Scientist: The target is an SMI1/KNR4 family protein from Streptomyces: MNDQTLPHDDYITAVADALDGYGITVADGGTSENDDLLDGWITFAPSSVNADAWPHGVILGWDQRNGWTLIEQGGGRNVDPLDPTAVCTFTSPQQVAFPVANALRGRMASGPSTNDGTWTWDPRPLEAAVAAWEKGES

The starting design is a 92-residue minibinder: SDEAVFDESMARVRRALRKLTRPGIYIIHAQDDDGIPYILVVKVFLVEVAPDGTRTWDVYELGFFRQDPDDPKKWENVDDRAGQRVARVVAN

Computed backbone of the complex, before any changes:
């Protein structure tokens, strides 16, 4: 069938690009729809992931209801739902990428440390695109 | 039970694959009857598209996790199927 553009395609790509900006090599990523969810996922090159913290590899996941989550693959047991007060579901790609990069390196996930004192991300276009998709979904 | 949650989560994956969907990773957030959170992670491969448009998908489990009811920071892998093909789905 057709390769359809989804409302969160560019957002997931922007997060992957922001991770690259923090020195994290993205291995793969994608977006899909799943029942009533728009979901996205990003995987990482092993060289970017601290094997002591994530011995079985790690996936970064997103959807519009559950927000951002780091999940260890396979026989692992590390699941780290990112703190929604610091990494909101529709927050900037940089505000996702910074704590993710820290977590991949084995440091505690924390809120964004970028503090330039300006507002540079507007989540409303993404929120609107997601809401429009939800209304059209049956 | 863990198995009931797995079966229901897989039913959601099967429904998604009957619609127009993409290969890749699917992350399924679920709960048991007591409200205990689970996460099922699968990787889905498109194996074949038949001439009539019927798609055949392989679904591999990457992980199946249950939150510890006594410590929300702790999660447990609750089966040993990680890395195995857990379904083959034929959809049109």
């Amino acid at each position: 069938m057709n390769d359809q553009t989804l409302p969160h395609d560019d957002y997931i790509t922007a997060v992957a690009d922001a991770l690259d900006g923090y020195g994290i090599t993205v291995a793969d990523g994608g977006t899909s729809e799943n029942d009533d969810l728009l979901d996205g996922w990003i995987t990482f090159a092993p060289s970017s992931v601290n094997a002591d913290a994530w011995p079985h590899g790690v996936i970064l996941g997103w959807d519009q209801r559950n927000g951002w989550t780091l999940i260890e693959q396979g026989g692992g047991r590390n699941v780290d739902p990112l703190d929604p007060t610091a990494v909101c579901t529709f927050t900037s790609p940089q505000q996702v990428a910074f704590p993710v990069a820290n977590a991949l390196r084995g440091r505690m996930a924390s809120g964004p440390s970028t503090n330039d004192g300006t507002w540079t991300w507007d989540p409303r276009p993404l929120e609107a695109a997601v809401a429009a998709w939800e209304k059209g979904e049956s | 039970s863990d198995e009931a949650v797995f079966d229901e989560s897989m039913a959601r994956v099967r429904r998604a694959l009957r619609k127009l969907t993409r290969p890749g990773i699917y992350i399924i957030h679920a709960q048991d009857d007591d409200g205990i959170p689970y996460i099922l992670v699968v990787k889905v491969f498109l194996v074949e598209v038949a001439p009539d448009g019927t798609r055949t998908w392989d679904v591999y489990e990457l992980g199946f996790f249950r939150q510890d009811p006594d410590d929300p920071k702790k999660w447990e892998n609750v089966d040993d199927r990680a890395g195995q093909r857990v379904a083959r789905v034929v959809a049109n």

Where do they meet?

Colleague: The binder's first helix and the following loop face an acidic region that includes target D3, D9, D35 and E137. Its strands cover target W41, I59, I71 and V79 and reach a glycine-rich target loop, Q73 to R77. All structures and binding outcomes here are computed rather than measured.

Scientist: Does the binder edit K19Y hurt predicted binding?

Colleague: Yes, it hurts. K19, in the first helix, forms a salt bridge with target E137, whereas tyrosine finds no lasting partner. Binder R22 also loses its packing against target L6. The missing charge pair may contribute, but tyrosine itself may be a poor fit here.

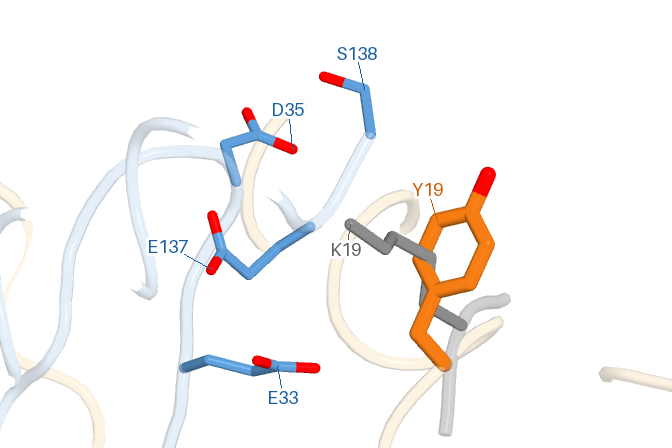
K19Y near target E33, D35 and E137, with the old side chain gray, the new one orange and target residues blue. Here and below, any dashes link polar atoms that lie close in one sampled model; a bond that most other predictions lack is treated as absent in the text.

Scientist: Does I39A leave predicted binding unchanged?

Colleague: No, it drops sharply. I39, on the binder's second strand, only grazes target I71 and V79, yet with alanine the binder cannot be placed reliably. Such light contact doesn't explain the loss; perhaps the larger side chain supports the binder's own fold.

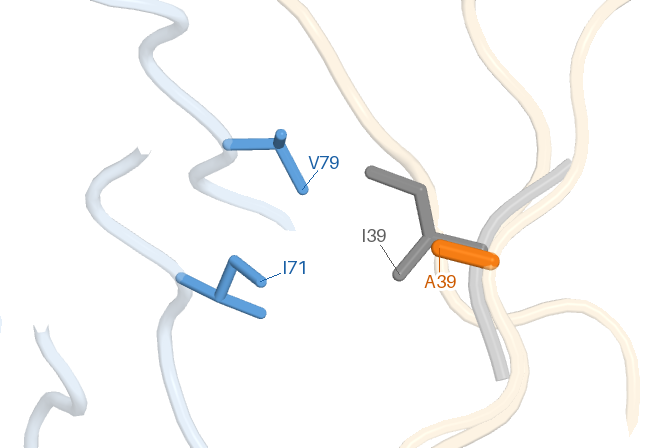
I39A laid onto the earlier design's pose, beside target I71 and V79.

Scientist: Tell me whether the I36T variant gains or loses predicted affinity.

Colleague: Neither; it is about the same. At this second-strand position, neither side chain keeps in contact with the target. Contacts elsewhere rearrange, with binder L20 settling against target S32 and E33, but bring no net benefit. The starting design remains the best design so far.

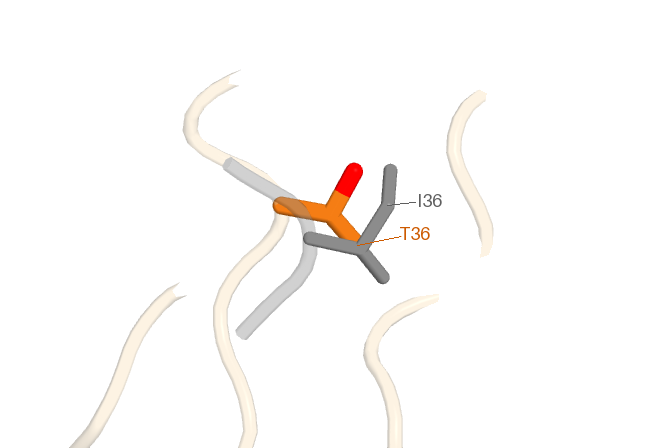
I36T, with no target residue close enough to be drawn.

Scientist: Does T21K/H29N hurt modelled binding?

Colleague: No, it is essentially unchanged, and the pair is not kept. Binder loop residue T21 brushes target S32 and E33, while lysine has no stable contact. On the first strand, asparagine keeps H29's packing against target N66 and adds a hydrogen bond to target D63. Elsewhere, binder K19 gains a salt bridge to target D36 while binder R22 loses its bridge to target D9. Gains and losses may cancel, and the edits cannot be judged separately.

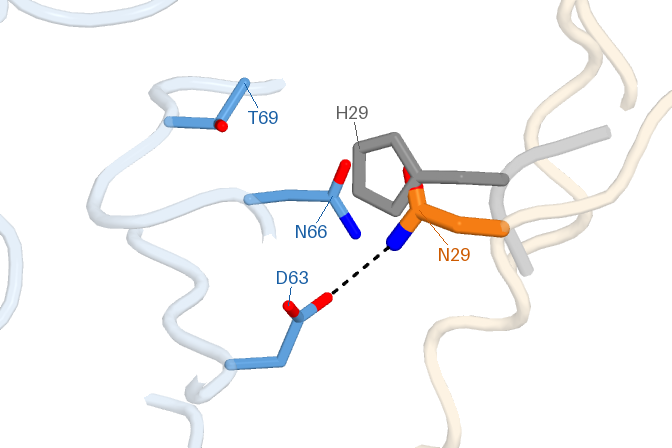
H29N with target D63, N66 and T69.

Scientist: Does L62D leave predicted binding unchanged?

Colleague: No, it goes up. L62, on the binder's third strand, makes a backbone-to-backbone hydrogen bond with target G74. Aspartate also bonds to that backbone and adds packing against target Q73, while binder N77 switches its hydrogen bond from target G74 to G76. A short polar side chain plausibly suits a loop with so much exposed backbone. This becomes the best design so far.

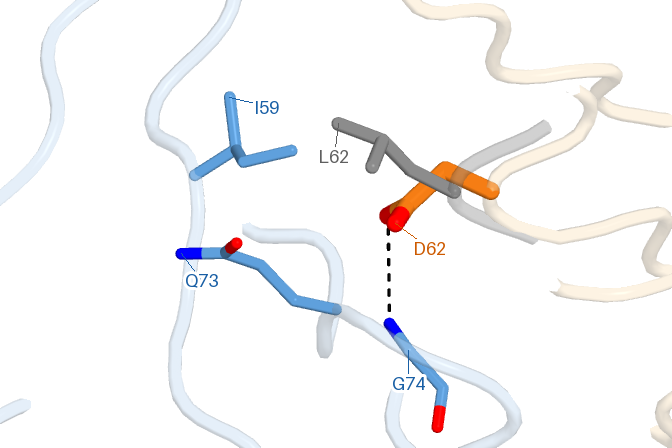
L62D with target I59, Q73 and G74.

Scientist: With D62 in place, tell me whether H29Y gains or loses affinity.

Colleague: It is predicted to lose affinity. Tyrosine still rests against target N66 and adds a hydrogen bond to target T69, but binder R22 loses its salt bridge with target D9 and its hydrogen bonding to target T31. The larger ring may gain a local contact at the cost of fit elsewhere.

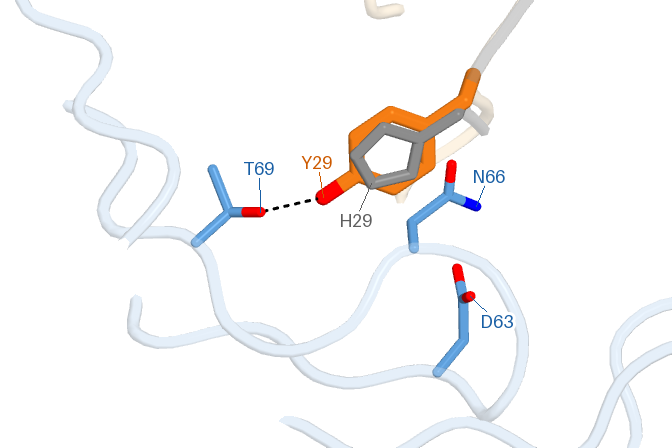
H29Y with target D63, N66 and T69.

Scientist: Does L20H hurt predicted binding?

Colleague: No, it helps. In the binder loop after the first helix, leucine lies against target S32 and E33, whereas histidine merely skims target N2. The gains appear nearby: binder T21 hydrogen-bonds to the backbone of target E33, binder R22 meets target S32, and the backbone of binder I27 bonds to target D39. Replacing leucine may let these neighbours settle better. The best design so far now carries L20H/L62D.

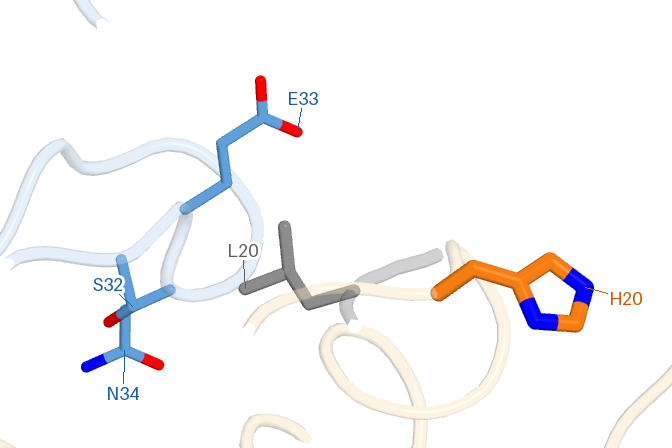
L20H with target S32, E33 and N34.

Scientist: Does I27N/K43S leave modelled binding unchanged?

Colleague: No, it falls steeply, and no dependable bound arrangement emerges. I27, on the binder's first strand, packs against target I71 while its backbone bonds to target N34 and D39. K43, on the second strand, hardly reaches target Q73. Losing hydrophobic packing is a plausible cause, but either edit could be responsible.

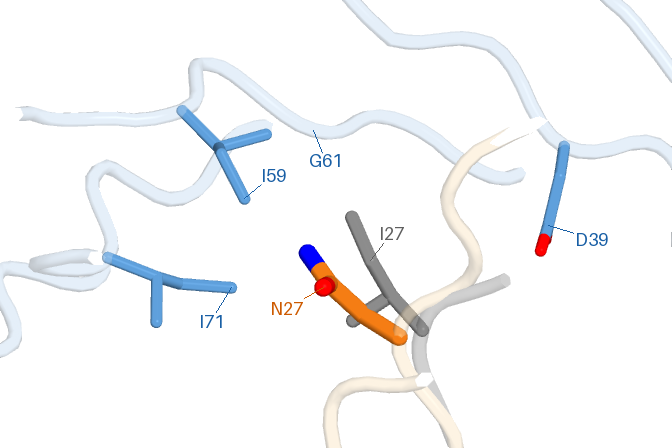
I27N laid onto the earlier design's pose, with target D39, I59, G61 and I71.

Scientist: Tell me whether the R15Y variant gains or loses affinity.

Colleague: It loses a great deal of predicted affinity. R15, in the binder's first helix, lies against target D35 and forms a salt bridge with it. Neutral tyrosine cannot pair with that charge and makes only glancing contact. The backbone bonds from binder I27 to target N34 and D39 also disappear, suggesting that the arginine helps seat the strand too.

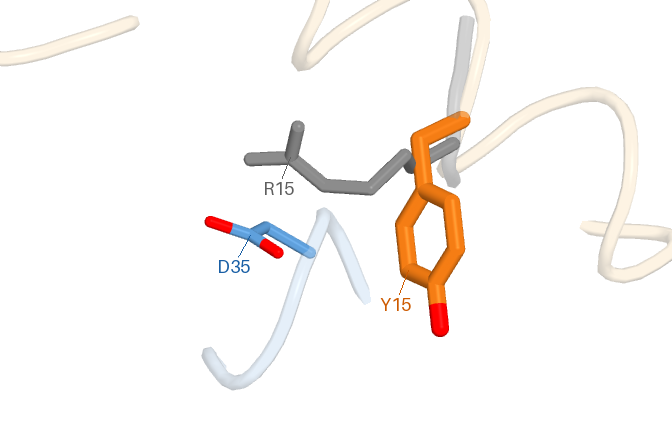
R15Y with target D35.

Scientist: Does D62Q hurt predicted binding?

Colleague: Yes, it hurts. In the best design so far, binder D62 sits against target Q73 and hydrogen-bonds with the backbone of target G74 and G75. Glutamine only brushes these residues, and binder F65 loses contact with target R77. Polarity alone seems insufficient; aspartate's shorter reach or its charge may matter.

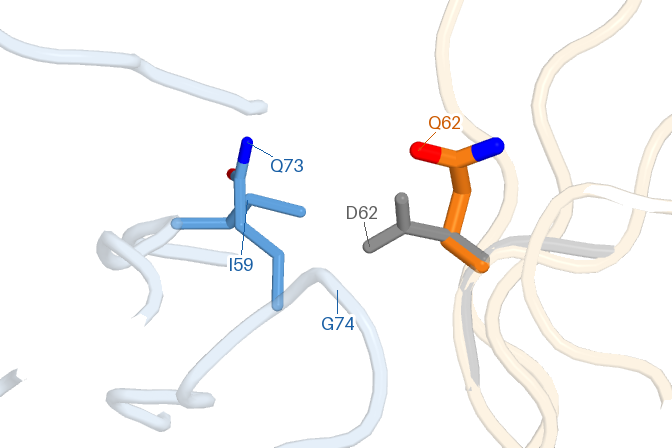
D62Q with target I59, Q73 and G74.

Scientist: Does I25P leave computed binding unchanged?

Colleague: No, it goes down a long way. Like isoleucine, proline at this first-strand position contacts target W41 and I59. But despite some new contacts, binder I27 loses its backbone bond to target D39, and binder K19 and R22 lose their salt bridges to target E137 and D9, respectively. Proline restricts the backbone and lacks an amide hydrogen, so it may distort the strand.

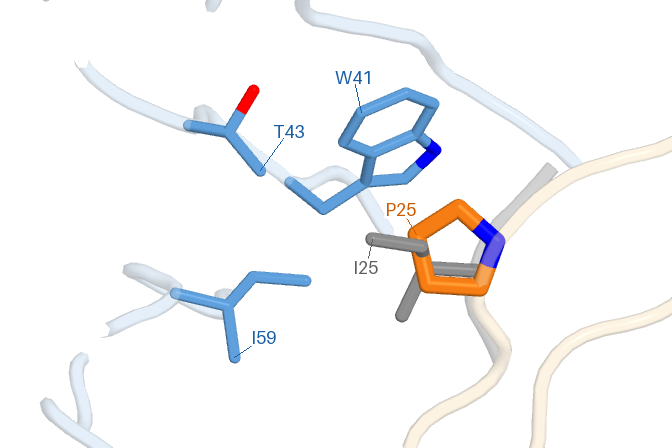
I25P with target W41, T43 and I59.

Scientist: Tell me whether H29T gains or loses affinity.

Colleague: The prediction is a large loss. Threonine keeps histidine's packing against target N66 and even hydrogen-bonds to it. However, binder I27 loses its backbone bonds to target N34 and D39, and binder N77 its bond to target G76. A short, branched side chain may change how the sheet sits on the target.

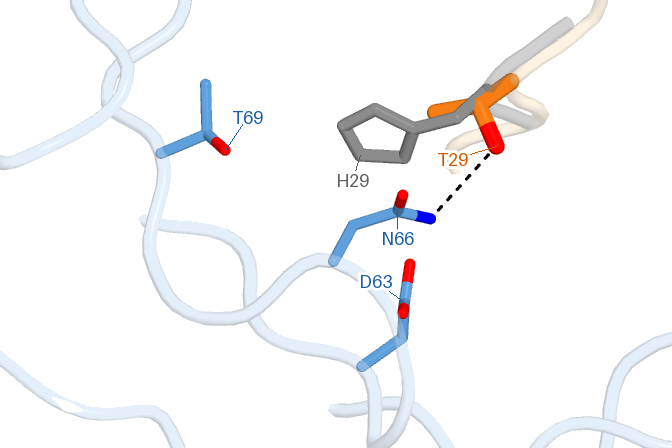
H29T with target D63, N66 and T69.

Scientist: Does Y26F hurt predicted binding?

Colleague: Yes, it does. Y26, on the binder's first strand, rests against target S32 and N34; phenylalanine retains only N34. Binder T21 and R22 also lose hydrogen bonds to the backbones of target E33 and Q4, respectively. Only the hydroxyl is removed, so it probably helps position the adjoining binder loop.

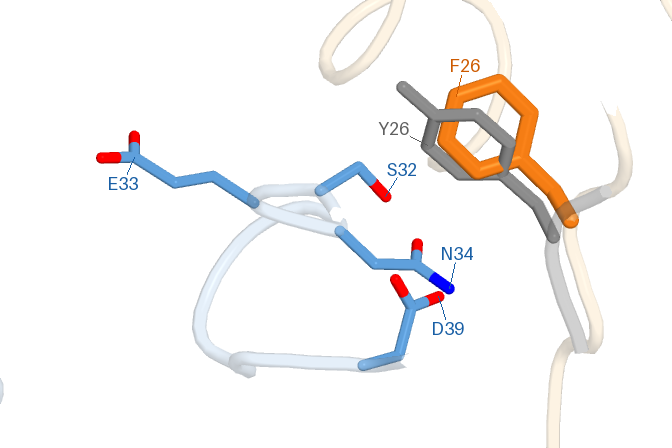
Y26F with target S32, E33, N34 and D39.

Scientist: Does H29D leave modelled binding unchanged?

Colleague: No, it drops severely. Histidine packs against target N66, but the aspartate variant has no trustworthy placement from which to read contacts. Repulsion from nearby target D63 is a reasonable guess, since similarly sized, neutral asparagine is tolerated here, at least alongside T21K.

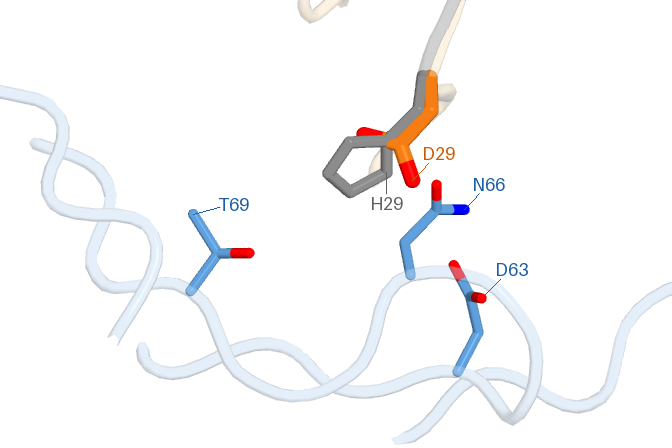
H29D laid onto the earlier design's pose, with target D63, N66 and T69.

Scientist: Tell me whether K19H/R55F gains or loses predicted affinity.

Colleague: Neither; it is about the same, and the pair is not kept. Histidine gives up K19's salt bridge with target E137. On the binder's third strand, phenylalanine reaches target M1, where R55 has no persistent contact. That packing may compensate, or the salt bridge may matter less than K19Y suggests.

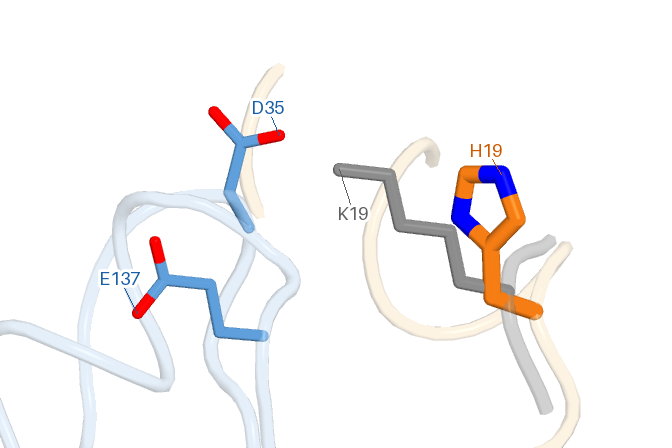
K19H with target D35 and E137.

Scientist: Does G63S/F65K hurt predicted binding?

Colleague: No, it helps. Both positions lie on the binder's third strand. Serine packs against target G74, where glycine has no regular contact. Lysine trades F65's packing against target I71, G76, R77 and V79 for hydrogen bonds to the backbone of target E72, G74 and G76, whose carbonyls should suit its amino group. Binder K73 also gains backbone pairing with target V79 and a salt bridge with target D80. Neither edit can be credited alone, and both join the best design so far.

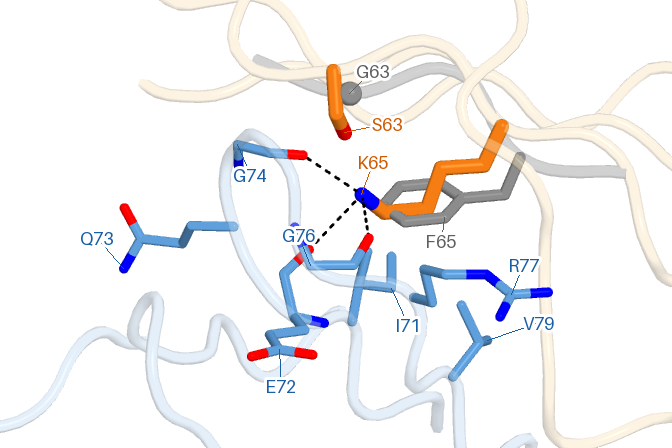
G63S/F65K with target I71, E72, G74, G76, R77 and V79.

Scientist: Does I27H leave predicted binding unchanged?

Colleague: No, it goes down sharply. Isoleucine packs against target I71, with its backbone bonded to target N34. Histidine keeps I71, reaches target D39, G61 and W62, and bonds to the W62 backbone. But the binder shifts, losing the N34 bond, the salt bridge from its K19 to target E137, and the bond from its T21 to target E33. The polar ring seems to fit only by displacing the wider interface.

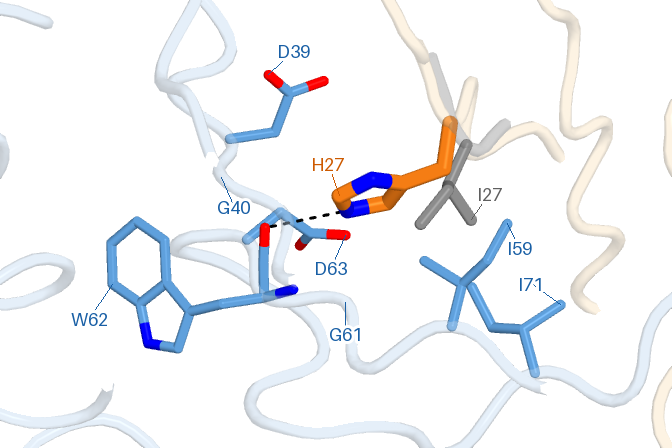
I27H with target D39, G61, W62 and I71.

Scientist: Which design is best overall?

Colleague: The L20H/L62D/G63S/F65K variant, which is predicted to bind far better than the start and has a confidently modelled interface. Its sequence is: SDEAVFDESMARVRRALRKHTRPGIYIIHAQDDDGIPYILVVKVFLVEVAPDGTRTWDVYEDSFKRQDPDDPKKWENVDDRAGQRVARVVAN

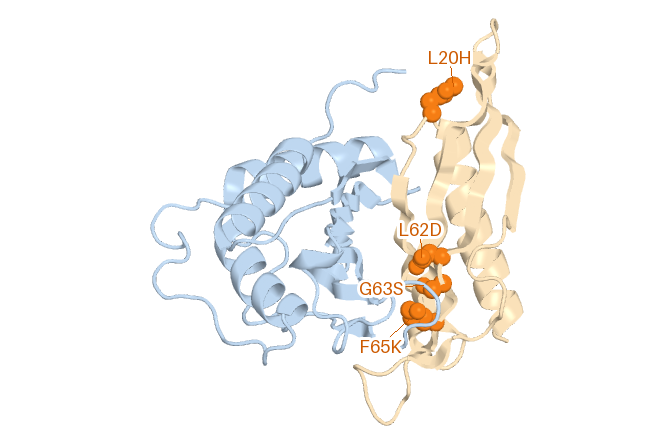
The whole final complex, with the target pale blue, the binder pale orange and side chains that differ from the start as orange spheres.

Scientist: What does this target want from a binder?

Colleague: The predictions favor positive side chains facing the acidic region, most clearly binder R15 against target D35. Binder R22 pairs with target D3 and D9, though no edit tests it directly, and the case for binder K19 is mixed.

In the sheet, they favor hydrophobic binder residues: I25 against target W41 and I59, and I27 and I39 by target I71. Binder position 26 does better with tyrosine's hydroxyl, position 20 with histidine than leucine, and position 29 with histidine or possibly asparagine. Along the target's glycine-rich loop, they favor polar binder residues that engage the backbone: D62, and S63 together with K65.

They disfavor, on the binder, tyrosine at 15 or 19, proline at 25, histidine at 27, alanine at 39, glutamine in place of D62, and tyrosine, threonine or aspartate at 29. A new local hydrogen bond can accompany weaker predicted binding, so each edit is best judged by what happens across the whole interface.